Designing a nanobody against dihydroxyacetone kinase subunit L

The target is subunit L of a bacterial dihydroxyacetone kinase. The site spans a helical surface and neighboring loops, mixing nonpolar and positively charged side chains.

Target: MKKNLTTEEFIKILYVICDDIEKNKDYFSELDRATGDGDHGVTMSIGWTAVREKLVTLSDNLTFDKICMQVASSFLSAVGASAGPLYATALMRGGAKLKDLQSANASQIADFFEAAANGIKERGKAELGDKTMLDVWIPSAETIKKTSIDEEDIIEILEQGALKANQAMQSTKEMLSKKGRSSKLGERSKGHIDPGAASSAMIINTFFEAIKKLDSI

Starting nanobody: QVQLVESGGGLVQAGGSLRLSCTASGYTGVFDIMAWYRQAPGKERELVAAILDDGIASYADSVKGRFTISRDNTKNTVSLQMDSLKPEDTAVYYCNAYAREEEFYDFPEFWGQGTQVTVSS

Predicted starting complex, target first:
């Protein structure tokens, strides 16, 4: 049972996310070519490479909110106008829920994901069903929050969140795109997984798998 | 037409203070993220501080509690209070903002012309 996540472990998880994004960037760009310009993987690689470089420079004994602020500013600076504000807001608002903490329990981790998902929703002006990354973040965060009411094991709440994220990602296949470049395709946007949903689901799943590995050591 | 105009730059001795201000014109909404960047001679432009519309702020490590970002949403103004200035803070400082009214994954981005800050020893 994993009752607490430390900032040291959180940094290790962030490194794994950076590496997994890089490994999968071509897959995300392939999904993006179905309805877009094929650059989603490049955009994610740019942002998470900047994060990886920032992680190397972090001071010892940072709190969750300070780590999230450093990561958010690195992502925003590198990516800019496209996904930059969405991820920066998610990290800054999620991190604010863990202000001054160096250790977080299951309920606090659930609050982090809820605030991050709501930040994305407010900045993107998207609704569920619009075929965006929000279709993953909101249902996953809600599942994590709901599970955390009666579950103290961080691995268990994240497992349920990751399962929901993967299901939600697949369901974007049947959605009409109402946002971004693909919104001009109409019915031709169906049959393709949203690339933003795919990268979001991978981030959430990587968080779960990485914390599971850390606990088994 | 959106324009961001910085003010408050200048020459100051080490240990001194400056307050930068940036006012937007031509935009009637509330900006999403507002930020200050800087570019020192021979270096890449770097983020100094960013602030959300609800006041949550982020800072570069190099300004460690010496700088404070704030915003006034009614005037679309962002400010940077810079205390305990060091010669290493010498740079052109740029105001940056993202529009909130964009409905697609594309947030229009705006930049000021920059204001010089010079910190002498």
């Amino acid at each position: 049972m994993k009752k607490n996540l430390t900032t040291e472990e959180f940094i290790k998880i962030l490194y794994v996310i950076c590496d997994d994004i890089e490994k999968n960037k071509d897959y995300f760009s392939e999904l993006d070519r179905a309805t877009g310009d094929g650059d989603h993987g490049v955009t994610m690689s740019i942002g998470w490479t900047a994060v990886r470089e920032k992680l190397v420079t972090l001071s010892d004994n940072l709190t969750f909110d300070k780590i999230c602020m450093q990561v958010a500013s690195s992502f925003l600076s590198a990516v800019g106008a496209s996904a930059g504000p969405l991820y920066a807001t998610a990290l800054m608002r999620g991190g604010a829920k863990l202000k001054d903490l160096q250790s977080a329990n299951a309920s606090q981790i659930a609050d982090f994901f809820e605030a991050a998902a709501n930040g994305i929703k407010e900045r993107g002006k998207a609704e569920l069903g619009d075929k965006t990354m929000l279709d993953v973040w909101i249902p996953s965060a809600e599942t994590i929050k709901k599970t955390s009411i009666d579950e103290e094991d961080i691995i268990e709440i994240l497992e349920q969140g990751a399962l929901k994220a993967n299901q939600a990602m697949q369901s974007t296949k049947e959605m009409l795109s109402k946002k971004g470049r693909s919104s001009k395709l109409g019915e031709r946007s169906k049959g393709h997984i949203d690339p933003g949903a795919a990268s979001s689901a991978m981030i959430i799943n990587t968080f779960f798998e990485a914390i599971k590995k850390l606990d088994s050591i | 037409q959106v324009q961001l105009v910085e003010s408050g730059g200048g020459l100051v001795q080490a240990g001194g203070s400056l307050r930068l201000s940036c006012t937007a014109s031509g935009y009637t909404g509330v900006f999403d993220i507002m930020a200050w960047y800087r570019q020192a001679p021979g270096k890449e432009r770097e983020l100094v501080a960013a602030i959300l519309d609800d006041g949550i702020a982020s800072y570069a490590d190099s300004v460690k509690g010496r700088f404070t970002i704030s915003r006034d949403n009614t005037k679309n103004t962002v400010s940077l209070q810079m205390d305990s200035l060091k010669p290493e803070d010498t740079a052109v400082y740029y105001c940056n903002a993202y529009a909130r009214e964009e409905e697609f994954y594309d947030f229009p981005e705006f930049w000021g012309q920059g204001t010089q800050v010079t910190v002498s020893s």

All structures and outcomes here are computed, and none has been tested experimentally. Numbering is sequential along each chain, rather than by an antibody scheme. Edits always change the nanobody, and each mutant is built from and compared with the baseline, the best design so far.

Q: How does the S58R, R100K mutant fare against the baseline?

A: It is predicted to fare far worse and is dropped. In CDR2, S58 hydrogen-bonds to the backbone of target M69 and lies against target M92, a spot arginine may crowd. K100 keeps CDR3's positive charge where R100 neighbors target R123. No reliable pose emerges, so the cause is uncertain.

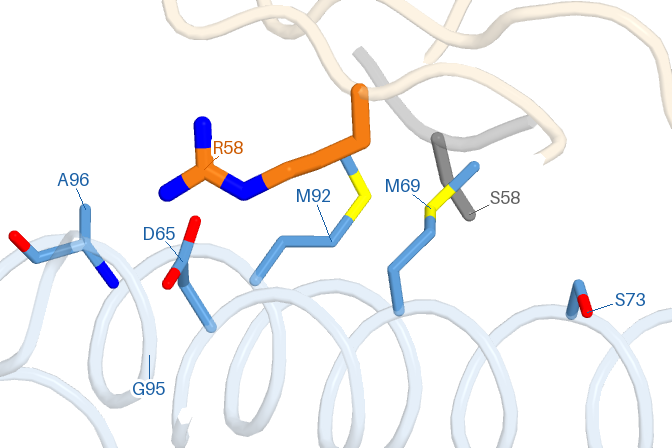
S58R near target M69, S73 and M92, with the old side chain gray, the new one orange and target residues blue. Dashes in these pictures mark polar contacts in a single prediction; a bond that most other predictions lack is treated as absent in the text.

Q: Should the combination L52F, D54R and F104N be avoided?

A: Yes, predicted binding drops sharply. In the baseline, CDR2's L52 touches target M92, D54 forms a salt bridge with target R93, and CDR3's F104 touches target K179. Reversing the charge at 54 plausibly turns attraction into repulsion, but the mutant has no dependable pose to show it.

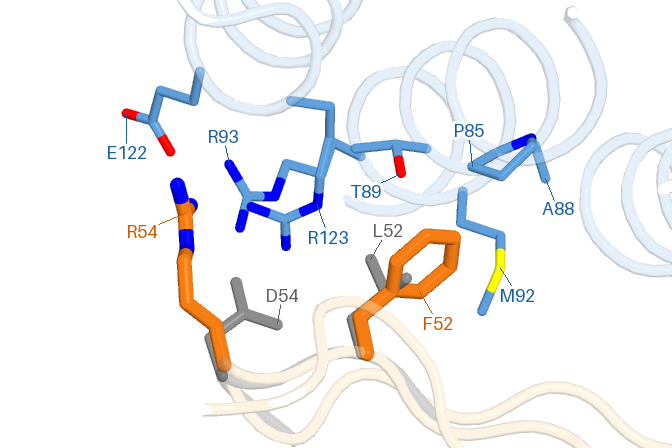
L52F and D54R overlaid on the earlier pose, near target M92 and R93.

Q: If we make L52K, Y98R and F107Y, do we lose affinity?

A: Yes, predicted affinity falls steeply, so the starting design stays. L52 rests on target M92, while CDR3's Y98 and F107 cover target L76, P85 and L86. Charged side chains probably suit these nonpolar surfaces poorly, though the mutant cannot be placed with confidence.

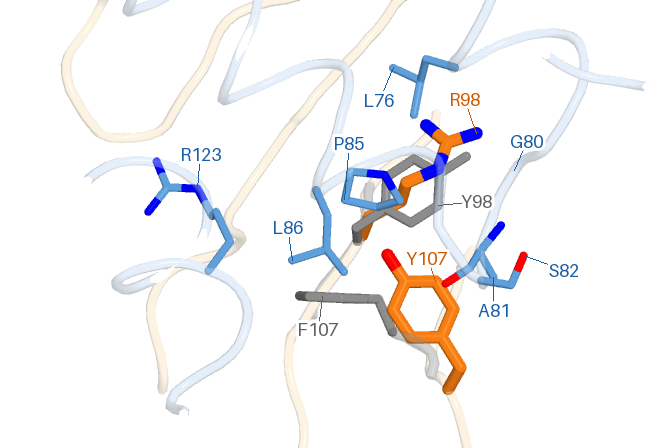
Y98R and F107Y overlaid on the earlier pose, near target L76, P85 and L86.

Q: Up, down or flat: binding after E101N and E103D?

A: Far up in the prediction, and this becomes the baseline. Neither CDR3 glutamate holds a steady contact, whereas N101 hydrogen-bonds to the backbone of target G124 and D103 to that of target G180. Glycine leaves its backbone accessible, so these short polar side chains may help anchor the loop.

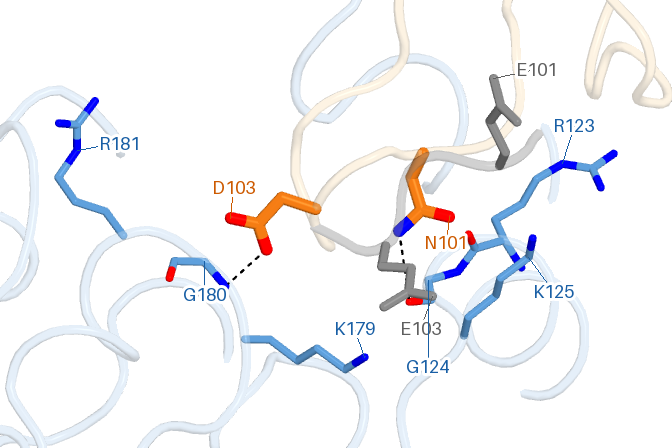
E101N and E103D near target G124 and G180.

Q: How does the S58L, F104E mutant compare with the baseline?

A: It is predicted to do far worse and is set aside. L58 trades serine's hydrogen bonds for contact with target M69, A72, S73 and M92. F104 lies in a patch including target L86, A126, T132 and M133, but E104 only grazes target G180. Vacating that patch is the likelier cost.

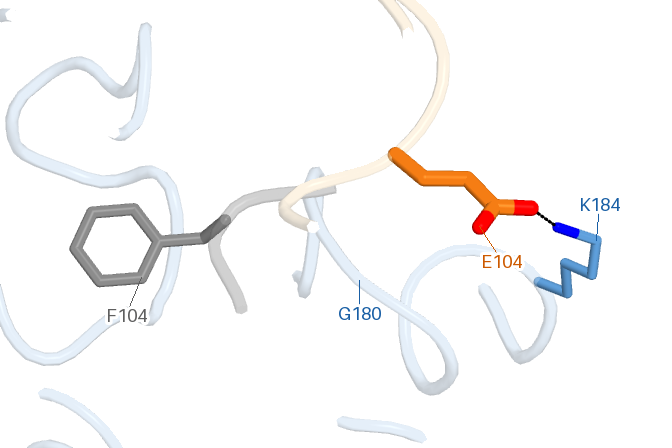
F104E near target G180 and K184, with the old binder overlaid on the new pose.

Q: Should A57S together with S58L and F104E be avoided?

A: Yes, modeled binding again drops sharply. CDR2 position 57 only brushes target M69 and M92 as either residue, and L58 sits as in the previous mutant. E104 finds no lasting partner and D103 loses its bond to target G180, suggesting a loosened CDR3.

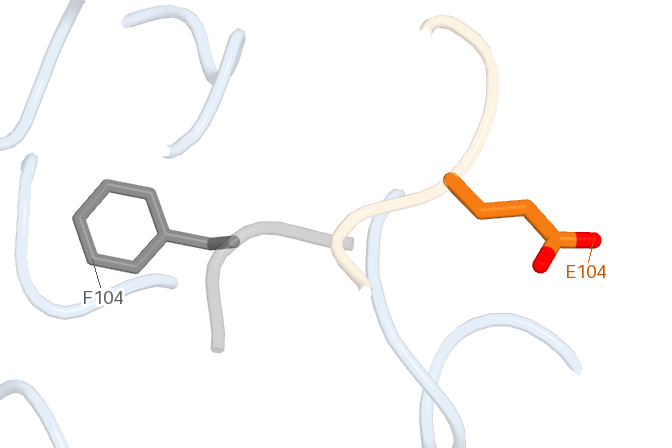
F104E, with the old binder overlaid on the new pose and no target residue close enough to draw.

Q: Do N101S, D103H and F104V cost us affinity?

A: Yes, the predicted loss is large, and the mutant is discarded. S101 and H103 lose the hydrogen bonds to target G124 and G180. The smaller V104 still touches target G124, T132 and K179 but misses L86, A126 and M133. Any of these losses could contribute.

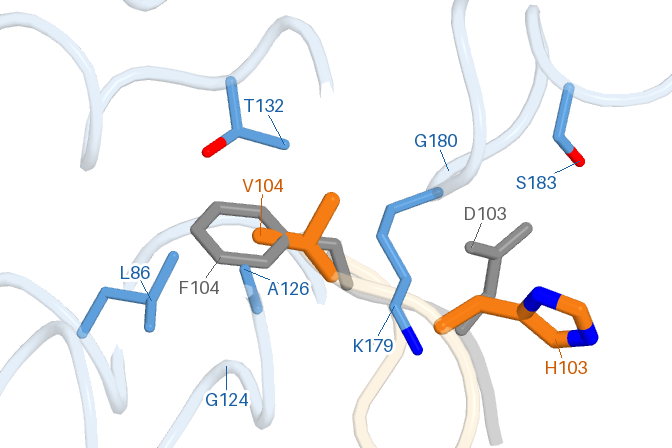
D103H and F104V near target G124, T132, K179 and G180.

Q: Up, down or flat: binding after S58L, D106S and E109Q?

A: Up, by prediction, and all three edits join the baseline. L58 again trades hydrogen bonds for contact with target M69, A72, S73 and M92, whose largely nonpolar surface should suit leucine. The CDR3 edits remove charges that scarcely reach target A81. Credit cannot be divided, but S58L is evidently tolerable, casting suspicion on F104E in the earlier pairing.

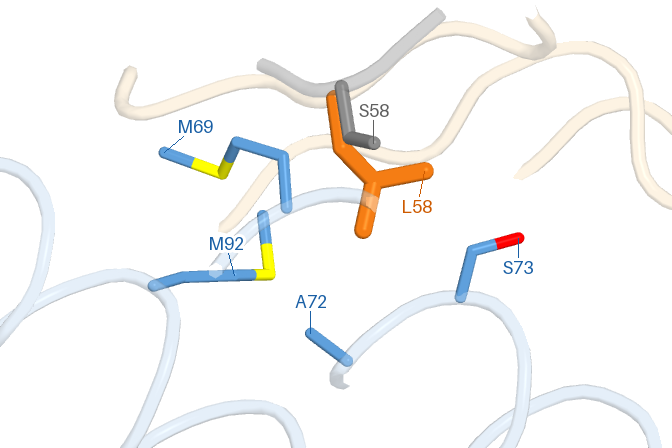
S58L beside target M69, A72, S73 and M92.

Q: How does the I56L, R100I mutant fare?

A: It is predicted to fare worse and is not kept. In CDR2, L56 retains target M92 and R93 and adds M69 and A96. I100 still touches target K125 while removing a positive charge near it and R123. Both changes look helpful, so the contacts do not explain the decline.

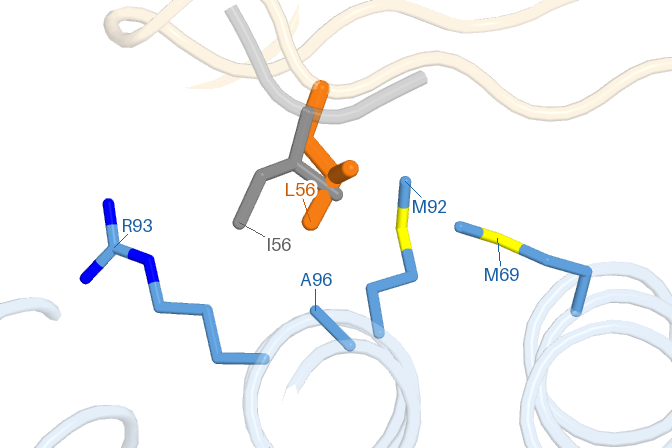
I56L near target M69, M92, R93 and A96.

Q: Should A50V with F104V be avoided?

A: Yes, computed binding drops a long way. In CDR2, V50 meets target L76, which alanine only skims. But of F104's broad patch, including target L86, I120 and M133, V104 keeps just K179. Valine is probably too small to replace the ring.

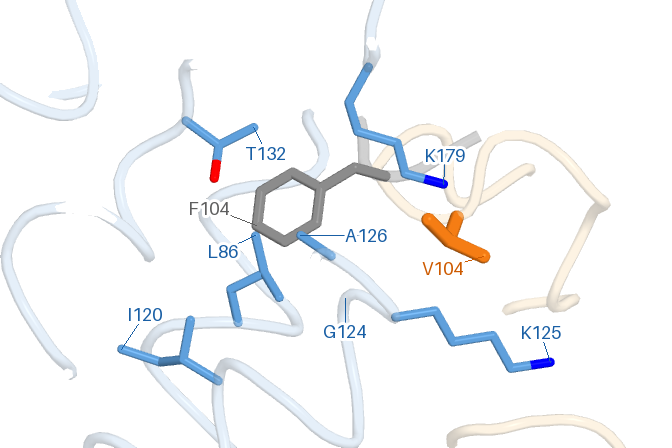
F104V near target L86, I120, T132 and K179.

Q: If we make R100I and F104D, do we lose affinity?

A: Yes, predicted affinity falls heavily, and the baseline stands. I100 lies against target G124 and K125, while D104 leaves the phenylalanine's patch and merely brushes target G180 and R181. The short acid apparently gains nothing to offset the lost packing.

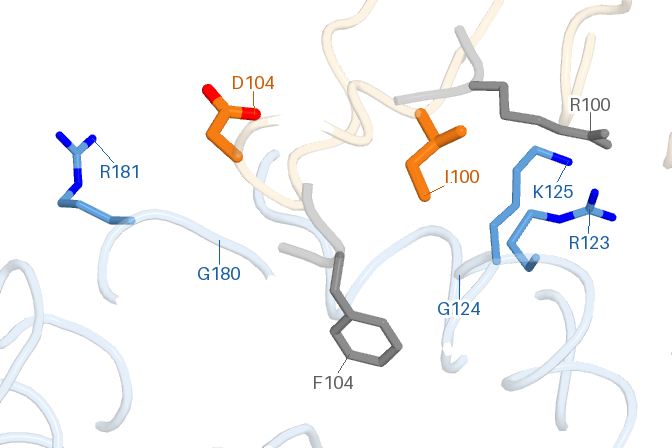
R100I and F104D near target K125, G180 and R181, with the old binder overlaid on the new pose.

Q: Up, down or flat: binding after D53W, R100E and F104T?

A: Far down in the model, so none is kept. In CDR2, W53 lies against target R93 and R123 but forfeits aspartate's salt bridges to them. E100 touches target K125 without forming a salt bridge, and T104 leaves the ring's patch. Lost charge pairing and lost packing may both matter.

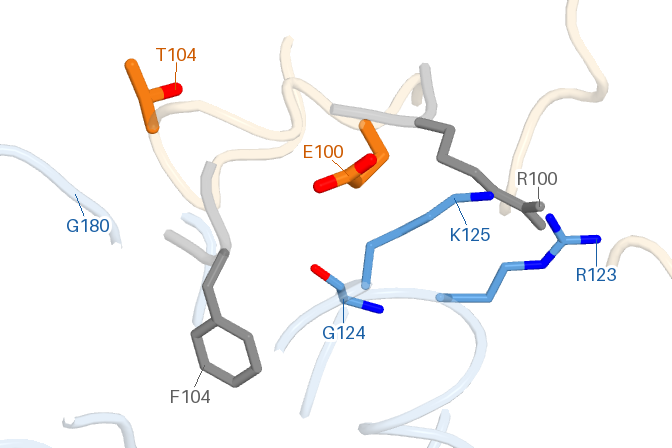
R100E and F104T near target R123, K125 and G180, with the old binder overlaid on the new pose.

Q: How does the I56L, D103E, F104E mutant fare?

A: It is predicted to fare better and becomes the baseline. L56 keeps isoleucine's contacts with target M92 and R93, and E103 holds target G180 backbone to backbone. E104 gives up the ring's patch but, unlike in earlier F104E mutants, forms a salt bridge with target K184. The changed neighbor at 103 may help it reach, though no mutant isolates this.

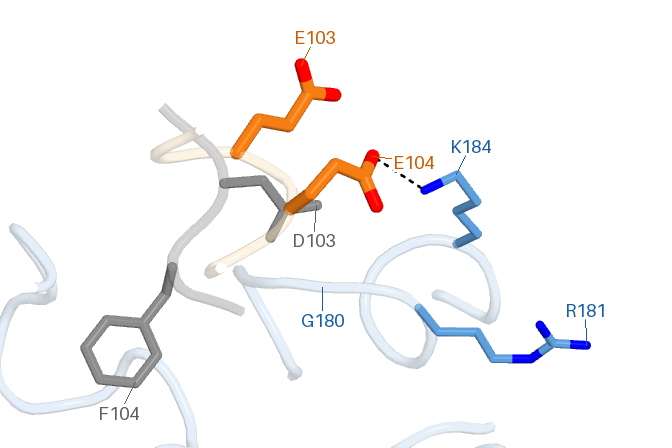
D103E and F104E near target G180, R181 and K184, with the old binder overlaid on the new pose.

Q: Should L58A with E104D be avoided?

A: Yes, predicted binding drops, and the baseline stays. A58 keeps target M69 and M92 but loses A72 and S73. D104 misses target K184, and the backbone bonds from E102 and E103 to target K179 and G180 disappear. Both replacements seem too short.

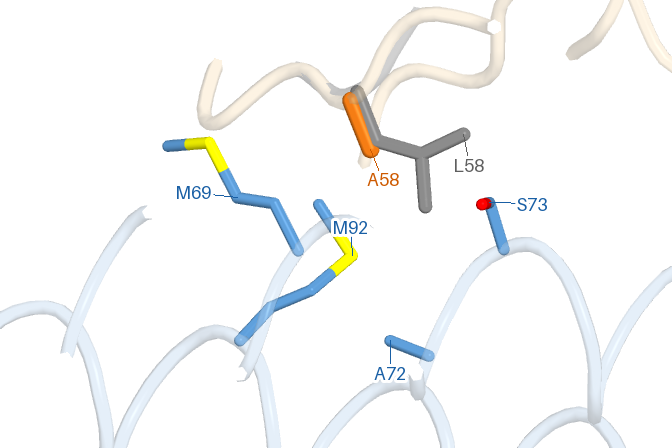
L58A near target M69, A72, S73 and M92.

Q: Do L58F and Y105D cost us affinity?

A: Yes, a large predicted loss rules this mutant out. F58 swaps contact with target A72 for L76. In CDR3, D105 gains a hydrogen bond to target S82 but abandons tyrosine's contacts with target L86, G124, A126 and T132. With F104 already gone, losing this ring may leave the patch poorly covered.

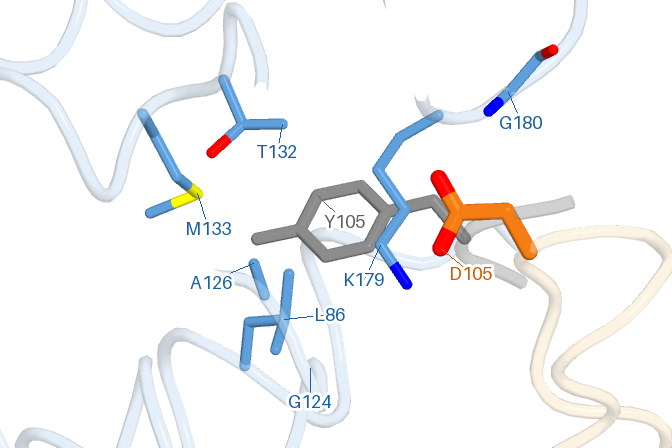
Y105D near target L86, A126, T132 and K179.

The best design is therefore the baseline set by I56L, D103E and F104E, predicted to bind far better than the start. Its net edits are I56L, S58L, E101N, F104E, D106S and E109Q, with position 103 back at glutamate.

Final nanobody: QVQLVESGGGLVQAGGSLRLSCTASGYTGVFDIMAWYRQAPGKERELVAAILDDGLALYADSVKGRFTISRDNTKNTVSLQMDSLKPEDTAVYYCNAYARNEEEYSFPQFWGQGTQVTVSS

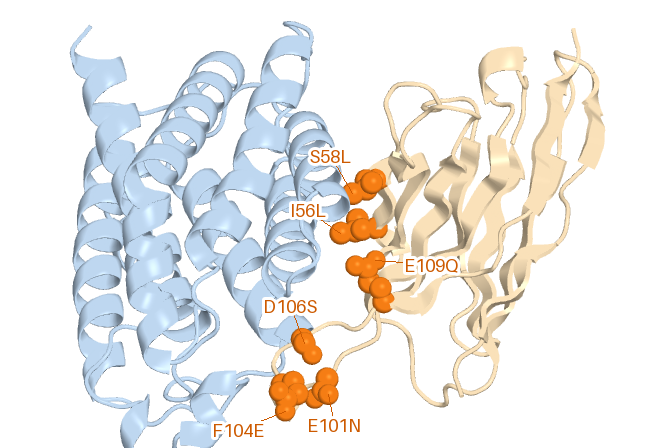
The final complex, with the target pale blue, the binder pale orange and side chains that differ from the start as orange spheres.

What does this target want? The predictions favor acids at nanobody positions 32, 53 and 54, facing target R93 and R123, and leucines at 52, 56 and 58 around target M92. They favor aromatic rings at 98, 105 and 107 over target L76, P85 and L86, and a CDR3 that hydrogen-bonds to the target backbone near G180. Position 104 does best as either phenylalanine filling its patch or glutamate that reaches target K184.

The predictions disfavor small residues at 104, positive charges at 52, 54, 58 or 98, and replacing R100, despite its positive neighbors. Because edits always come in groups, each single-position preference remains an inference.